Client: The target is a bacterial CENP-V/GFA domain-containing protein: MTNPSHEGGCLCGAIRYRAEADAVARTHCHCRSCRLAAGAPSLAWAVFPSAAFRFTRGEPTRYASSPGVTRTFCGRCGSTLTWQDDGEARTIDIASATLDAADAFAPTREIWVAEKLAWDALDPALPHYPGSSRDTQALNR

The starting nanobody, numbered sequentially, is: QVQLVESGGGLVQAEGSLRLSCLVSGDIFSYNSMGWYRQAPGKQREFVARINSDDETTYADSVRGRFTISKDNSKKTLYLQMGSLQPEDTAVYYCRLSAHGGYWGQGTQVTVSS

Predicted structure:
Amino acid sequence: MTNPSHEGGCLCGAIRYRAEADAVARTHCHCRSCRLAAGAPSLAWAVFPSAAFRFTRGEPTRYASSPGVTRTFCGRCGSTLTWQDDGEARTIDIASATLDAADAFAPTREIWVAEKLAWDALDPALPHYPGSSRDTQALNR
Amino acid sequence: QVQLVESGGGLVQAEGSLRLSCLVSGDIFSYNSMGWYRQAPGKQREFVARINSDDETTYADSVRGRFTISKDNSKKTLYLQMGSLQPEDTAVYYCRLSAHGGYWGQGTQVTVSS
């Protein structure tokens, strides 16, 4: 009865969602796929249990951005919304900047820094991972 | 760094068998979906088979019943056992491990002669 409830959505308001759990991970990703999907030097993610997540308004556009991966975005305004490994459907990543209280979802790690644009900066207080944070020890620790 | 290295490709006659291997360096192996994809000349890369962290498997319709995906967590190796091979199975076969940026091997050539 006391699960947190977090809401968010796209720029134009056509797509809204709700996550009724704490985020299980918060990352800041520099991989090329995330950069291109967002049109930005990086993309911050908050990871939630899929059972706690639902779209509450509208239907996002789905895109198979690489084999076995589904990204969603708003087809009207372009906002990137989610990333999911189709085979690991127990979690879903939400583009954390689209959450209404986005400041509460600060990343705890920098990931895919091997693909970071040279001019983009990293938070020196966070651990830096060349790829996924599950595959290597942090470079700066 | 994570690296995926495929092996086991080669030339085989139709109705033959091959076993592909993909050795994964790093600790990521047991926690992510892994799969095999293939690309024939002039075609888009296509899905072949996937195994997830709970050992659930999925196959493309064109290979179901002929191919078997498996993994050995202790050897950090993904396998594709390919049976009843046909000339249309000729392709470069790629190992993949799912993540935001994704990891791909360099591929191994499989050629099936008639």
């Amino acid at each position: 009865m006391t699960n947190p409830s977090h809401e968010g959505g796209c720029l134009c308001g056509a797509i809204r969602y709700r996550a009724e759990a704490d985020a299980v991970a918060r990352t800041h990703c520099h991989c090329r796929s995330c950069r291109l999907a967002a049109g930005a030097p990086s993309l911050a993610w908050a990871v939630f249990p899929s059972a706690a997540f639902r779209f509450t308004r509208g239907e996002p556009t789905r895109y198979a951005s690489s084999p076995g991966v589904t990204r969603t975005f708003c087809g009207r305004c372009g906002s990137t919304l989610t990333w999911q490994d189709d085979g690991e459907a127990r979690t879903i990543d939400i583009a954390s900047a689209t959450l209404d209280a986005a400041d509460a979802f600060a990343p705890t790690r920098e990931i895919w820094v091997a693909e970071k644009l040279a001019w983009d900066a990293l938070d020196p207080a966070l651990p830096h991972y060349p790829g996924s944070s599950r595959d290597t020890q942090a470079l700066n620790r | 760094q994570v690296q995926l290295v495929e092996s086991g490709g080669g030339l085989v006659q139709a109705e033959g068998s091959l076993r592909l291997s993909c050795l994964v360096s790093g600790d990521i192996f047991s926690y992510n979906s892994m799969g095999w994809y293939r690309q024939a000349p002039g075609k888009q890369r296509e899905f072949v088979a996937r195994i997830n962290s709970d050992d659930e498997t999925t196959y493309a319709d064109s290979v179901r019943g002929r191919f078997t995906i498996s993994k050995d967590n202790s050897k950090k190796t993904l396998y594709l056992q390919m049976g009843s091979l046909q000339p249309e199975d000729t392709a470069v076969y790629y190992c993949r491990l799912s993540a935001h940026g994704g990891y791909w091997g360099q591929g191994t050539q499989v050629t099936v002669s008639s």

Consultant: All structures and binding effects here come from computation, not measurement.

Client: What does Ile28Val + Tyr31Phe + Tyr103Phe do to the binder?

Consultant: In CDR1, Ile28 rests against target Asp135, and Tyr31 grazes Glu88 and Arg134. Tyr103 in CDR3 lies against target Trp112 and hydrogen-bonds to the Ser132 backbone. The predicted effect is negative. No reliable pose emerges, so the cause is uncertain, though losing the tyrosine hydroxyls may cost polar contacts.

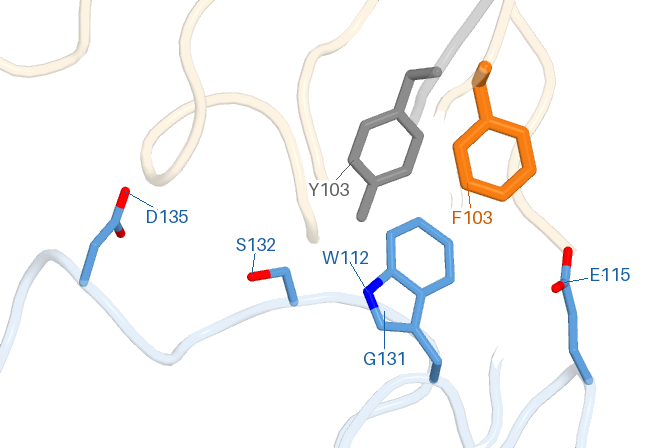
Tyr103Phe near target Trp112, Glu115 and Ser132, with the old side chain gray, the new one orange and target residues blue. These views use one predicted model apiece and draw its polar contacts as dashes; the text goes by what most predictions agree on, which may be fewer bonds.

Client: What about Tyr31Lys + Asn52Leu + Gly101Phe?

Consultant: Besides Tyr31, this changes Asn52 in CDR2, which hydrogen-bonds to the target's Gly87 backbone, and Gly101 in CDR3, which brushes target Cys31 and Trp112. The variant is predicted to impair binding severely, and its placement is uncertain. Leucine cannot make asparagine's side-chain bond, and phenylalanine may crowd position 101.

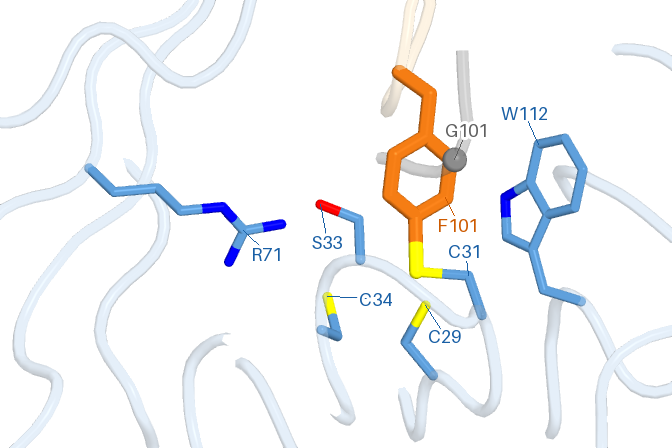
Gly101Phe with target Cys31, Cys34 and Trp112.

Client: And Ser98Arg + His100Leu?

Consultant: Both are in CDR3. Ser98 just reaches target Asp85, while His100 nestles among Cys29, Cys34, Trp45, Trp83 and Asp93, hydrogen-bonding to that aspartate. The predicted effect is strongly negative, with no dependable pose. The pocket probably suits a ring that can also hydrogen-bond, which leucine lacks, although the bulky arginine could contribute.

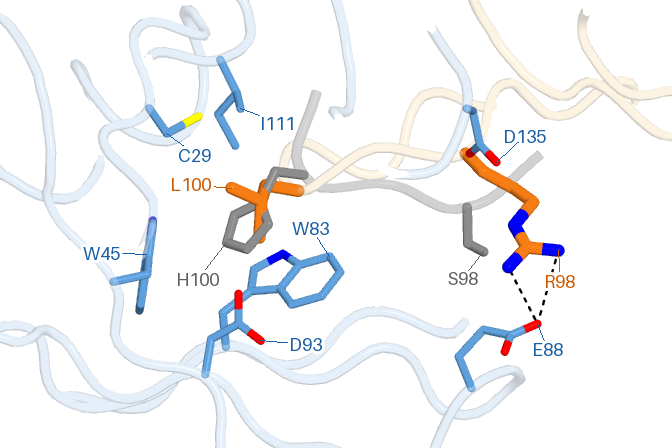
His100Leu and Ser98Arg with target Cys29, Trp45, Trp83 and Asp93.

Client: How does Arg50Ser + Tyr103Trp fare?

Consultant: Arg50 in CDR2 skims target Gly68 and Gly87, and Tyr103 contacts Trp112 and Ser132. This pair is predicted to impair binding. The model cannot place it with confidence; tryptophan may be too large there, or serine too short to replace arginine.

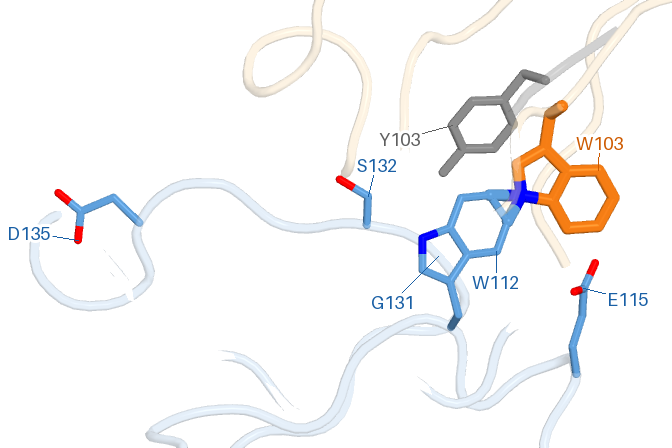
Tyr103Trp beside target Trp112, Glu115 and Ser132.

Client: What happens with Ile28Val + Ala99Ser?

Consultant: Ile28 meets target Asp135, and Ala99 in CDR3 lightly contacts Trp83, Trp112 and Ser132. The predicted effect is neutral. Val28 leans on target Arg134 instead, Ser99 keeps the same faint contacts, and binder Ser33 settles against target Gly87. These modest changes seem tolerated, but the starting design remains the running best.

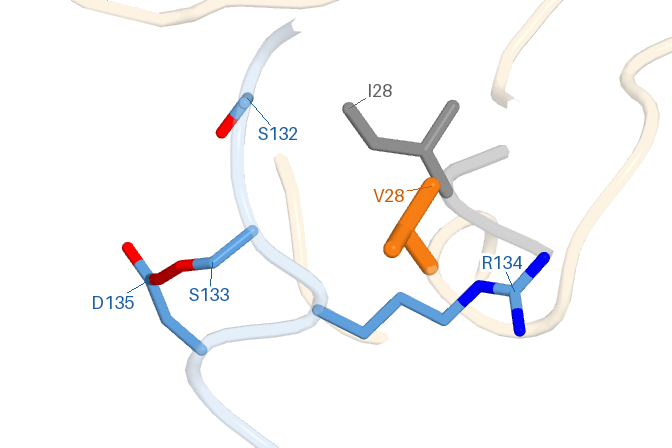
Ile28Val near target Arg134 and Asp135.

Client: What of His100Trp + Tyr103Ser?

Consultant: His100 occupies the target's cysteine and tryptophan pocket, and Tyr103 covers Trp112. Here the predicted effect is sharply negative, and no trustworthy pose results. Tryptophan may overfill the pocket, while serine leaves no ring against target Trp112; either could explain it.

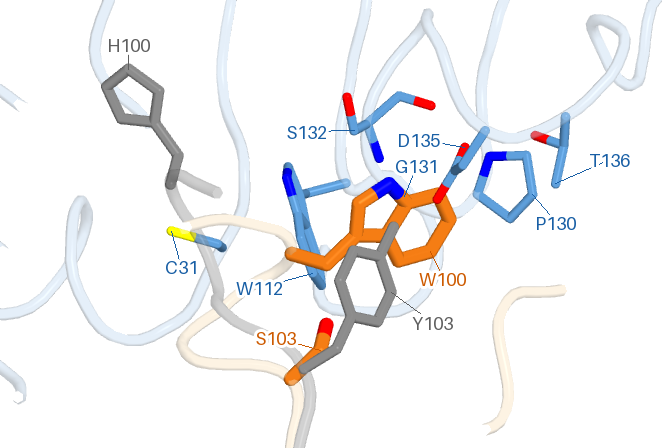
His100Trp and Tyr103Ser laid onto the earlier design's pose, with target Cys31, Trp112 and Ser132.

Client: And Ile28Gly + Ser98Asp?

Consultant: Ile28 touches target Asp135, and Ser98 sits at the edge of Asp85. The combination is predicted to impair binding, with the pose unresolved. Glycine removes a side chain and may loosen CDR1, and the new aspartate could repel target Asp85.

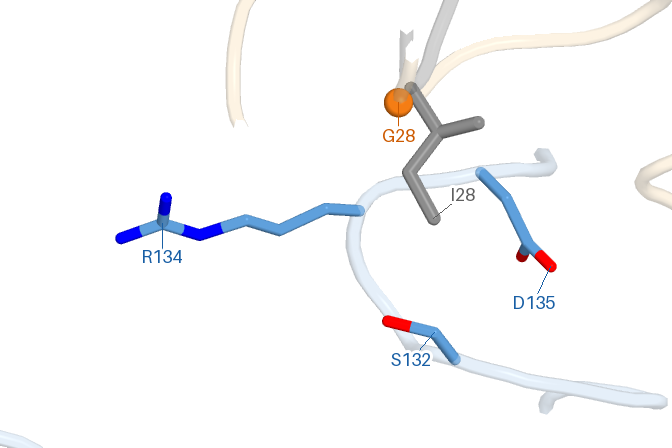
Ile28Gly laid onto the earlier design's pose, near target Ser132, Arg134 and Asp135.

Client: What does Gly26Glu + Asp54Tyr + Gly101Ser do?

Consultant: Gly26 in CDR1 has no consistent target contact, Asp54 in CDR2 grazes target Arg90, and Gly101 brushes Cys31 and Trp112. The predicted effect is positive. Tyr54 lies against Arg90, and Ser101 fits against Cys31 and Trp112 while hydrogen-bonding to target Glu115. Glu26 has no lasting partner, and binder His100 loses some packing with target Asp93. The ring against arginine and the small hydrogen-bond donor are plausible contributors, though neither is isolated. All three mutations enter the running best.

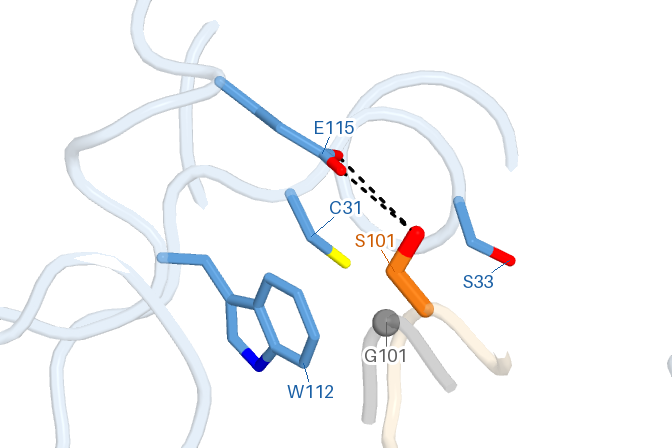
Gly101Ser with target Cys31, Trp112 and Glu115.

Client: On that background, what about Tyr31Phe + Glu56Asp + Ser101Arg?

Consultant: Tyr31 now rests on target Gln137, Glu56 in CDR2 forms a salt bridge with Arg90, and Ser101 bonds to Glu115. These mutations are predicted to impair binding, and leave the pose in doubt. The shorter aspartate may reach Arg90 poorly, and arginine may not fit serine's space. Tyr31Phe also appears in the first variant, but never alone.

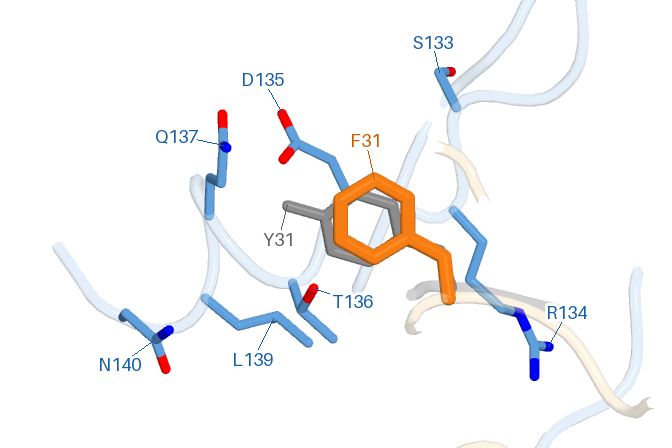
Tyr31Phe near target Arg134, Gln137 and Leu139.

Client: How about Arg50Tyr + Ala99Phe?

Consultant: In the running best, Arg50 lies against target Gly87 and Ala99 against Trp112. A large negative effect is predicted, without a credible pose. Phenylalanine may be too bulky where alanine and serine fit, and tyrosine may suit the Gly87 loop less than a flexible arginine.

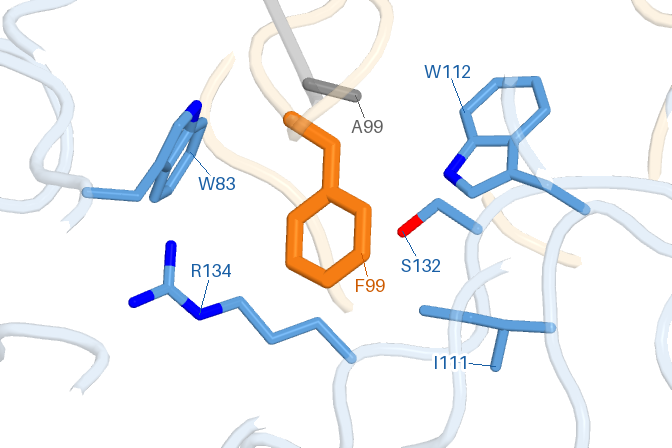
Ala99Phe among target Trp83, Trp112 and Ser132.

Client: And Ala99Val + Ser101Gly?

Consultant: Both old residues contact target Trp112, and Ser101 also meets Cys31 and bonds to Glu115. The predicted effect is negative. Val99 contacts Trp112 and Ser132, and binder Arg50 reaches target Asp86, but Gly101 only skims Cys31 and Trp112 and loses the Glu115 bond. That loss is a likely cause, though valine may also be at fault.

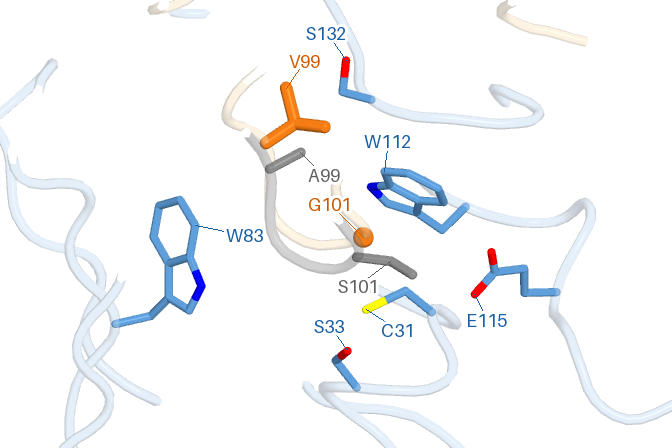
Ser101Gly and Ala99Val with target Cys31, Trp112, Glu115 and Ser132.

Client: What comes of Ile28Tyr + Tyr54Asn?

Consultant: Ile28 now sits against target Ser132, and Tyr54 against Arg90. This variant is predicted to impair binding and has no clear pose. Asparagine gives up the broad face that tyrosine offers Arg90, and a ring at 28 may crowd the target's Ser132 loop.

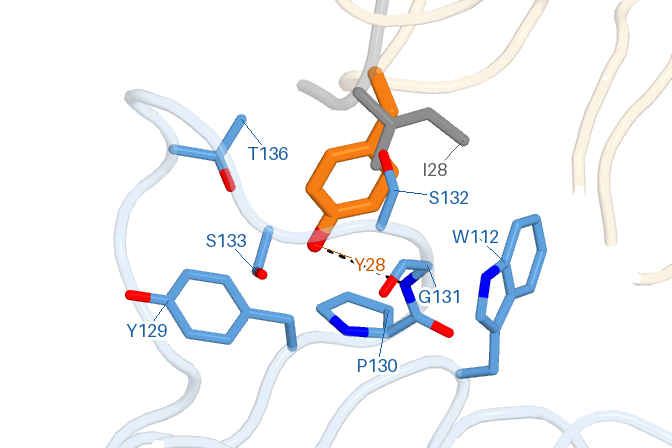
Ile28Tyr beside target Pro130, Gly131 and Ser132.

Client: What about Ile28Val + Tyr103His?

Consultant: Ile28 contacts target Ser132, and Tyr103 lies on Trp112, now without its Ser132 bond. The pair is predicted to improve binding. His103 keeps the Trp112 contact and hydrogen-bonds to target Glu115, while Val28 only grazes Ser132. Elsewhere, binder Glu26 bonds to the target's Gly131 backbone, binder Leu97 meets Trp112, and binder Ser33 replaces Ser98 in bonding to Asp85. Since Ile28Val with Ala99Ser is neutral, the compact, polar histidine ring is the likelier cause, though the backgrounds differ. Both mutations join the running best.

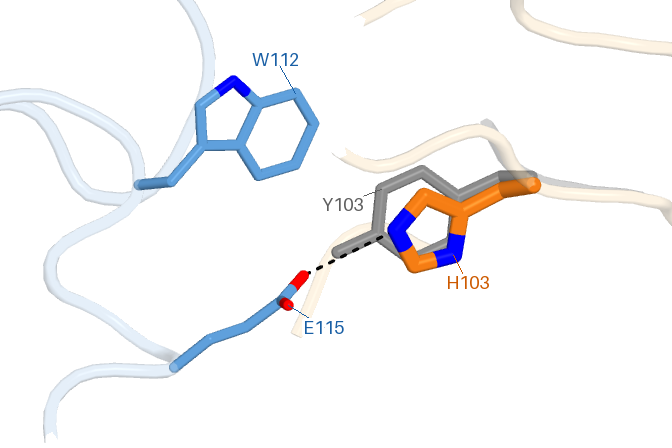
Tyr103His with target Trp112 and Glu115.

Client: And Ser98Ala + Gly102Asn?

Consultant: Ser98 now only brushes target Pro67 and Asp85, and Gly102 in CDR3 has no regular partner. The predicted effect is positive. Asn102 rests against target Ser66, Ala98 stays just within reach of Asp85, and binder Arg96 regains its packing and backbone hydrogen bond with target Pro67. Asparagine may extend the interface here, while serine's hydroxyl seems dispensable. The running best takes both.

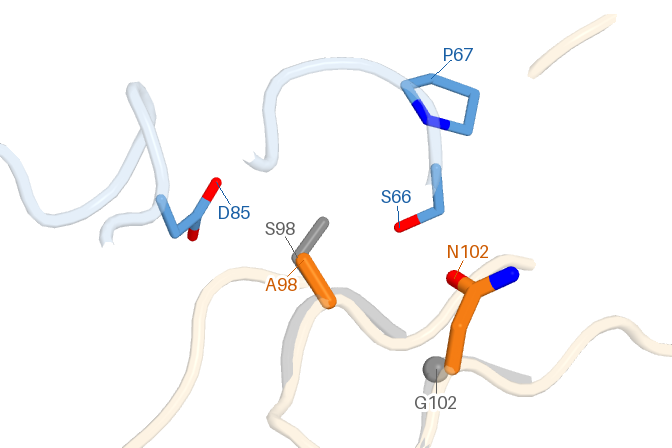
Ser98Ala and Gly102Asn with target Ser66, Pro67 and Asp85.

Client: What does Arg50Lys + Arg96Ser do?

Consultant: Arg50 contacts target Gly87. Arg96 in CDR3 lies against target Pro67 and hydrogen-bonds to its backbone and to Ser66. The mutations are predicted to impair binding greatly. Lys50 still touches Gly87, but Ser96 makes no lasting contact. Binder Asn102 gains a bond to target Ser66, while binder Ser33 loses its Gly87 contact and its backbone bond with Glu88. Losing arginine's reach at 96 is the likeliest cause, although lysine may help unsettle Ser33.

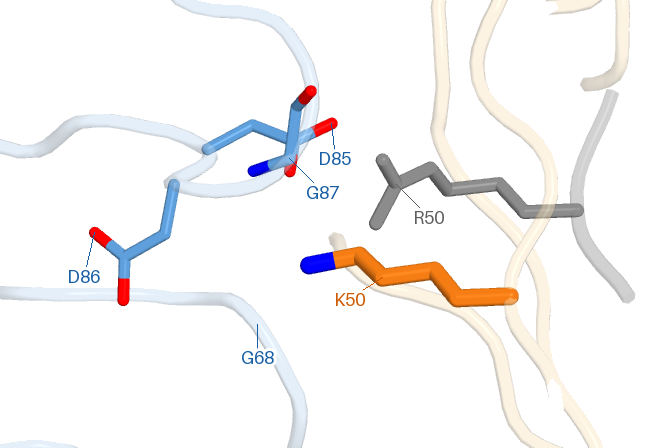
Arg50Lys near target Gly68, Asp86 and Gly87.

Client: Which design is best overall?

Consultant: The one carrying Gly26Glu + Ile28Val + Asp54Tyr + Ser98Ala + Ser101 in place of Gly101 + Gly102Asn + Tyr103His. It is predicted to bind far better than the start, with a confidently modelled interface: QVQLVESGGGLVQAEGSLRLSCLVSEDVFSYNSMGWYRQAPGKQREFVARINSYDETTYADSVRGRFTISKDNSKKTLYLQMGSLQPEDTAVYYCRLAAHSNHWGQGTQVTVSS

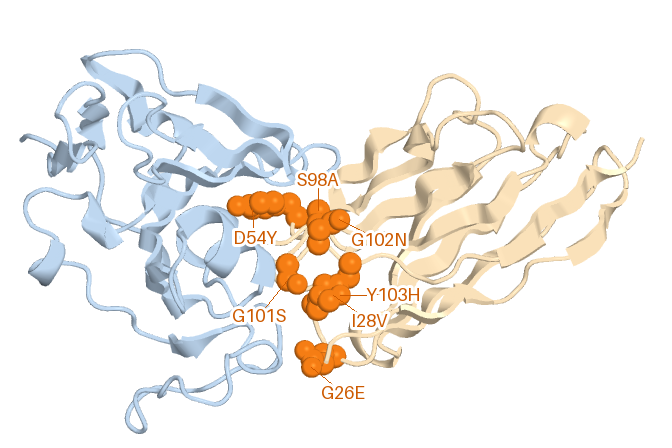
The final complex, with the target pale blue, the binder pale orange and side chains that differ from the start as orange spheres.

Client: So what does this target want from a binder?

Consultant: The predictions favor a CDR3 with histidine at 100, in the pocket of target Cys29, Cys34, Trp45, Trp83 and Asp93, and arginine at 96, reaching target Ser66 and Pro67. Around target Trp112, they favor a small residue at 99, serine at 101 and histidine at 103, the latter two bonding to Glu115. Alanine at 98 and asparagine at 102 work well together.

Outside CDR3, they favor keeping binder Ser33, Arg50, Asn52 and Ser53 along the target's Asp85 to Glu88 stretch, with Tyr54 and Glu56 at target Arg90. Binder Glu26, Val28 and Tyr31 suit the target's Pro130 to Arg134 loop, and framework Tyr37 and Trp104 meet target Pro67.

They disfavor replacing His100 or Arg96, bulk at 99 or 101, charge at 98, and glycine or tyrosine at 28. Since every variant combines mutations, these single-position preferences remain inferences.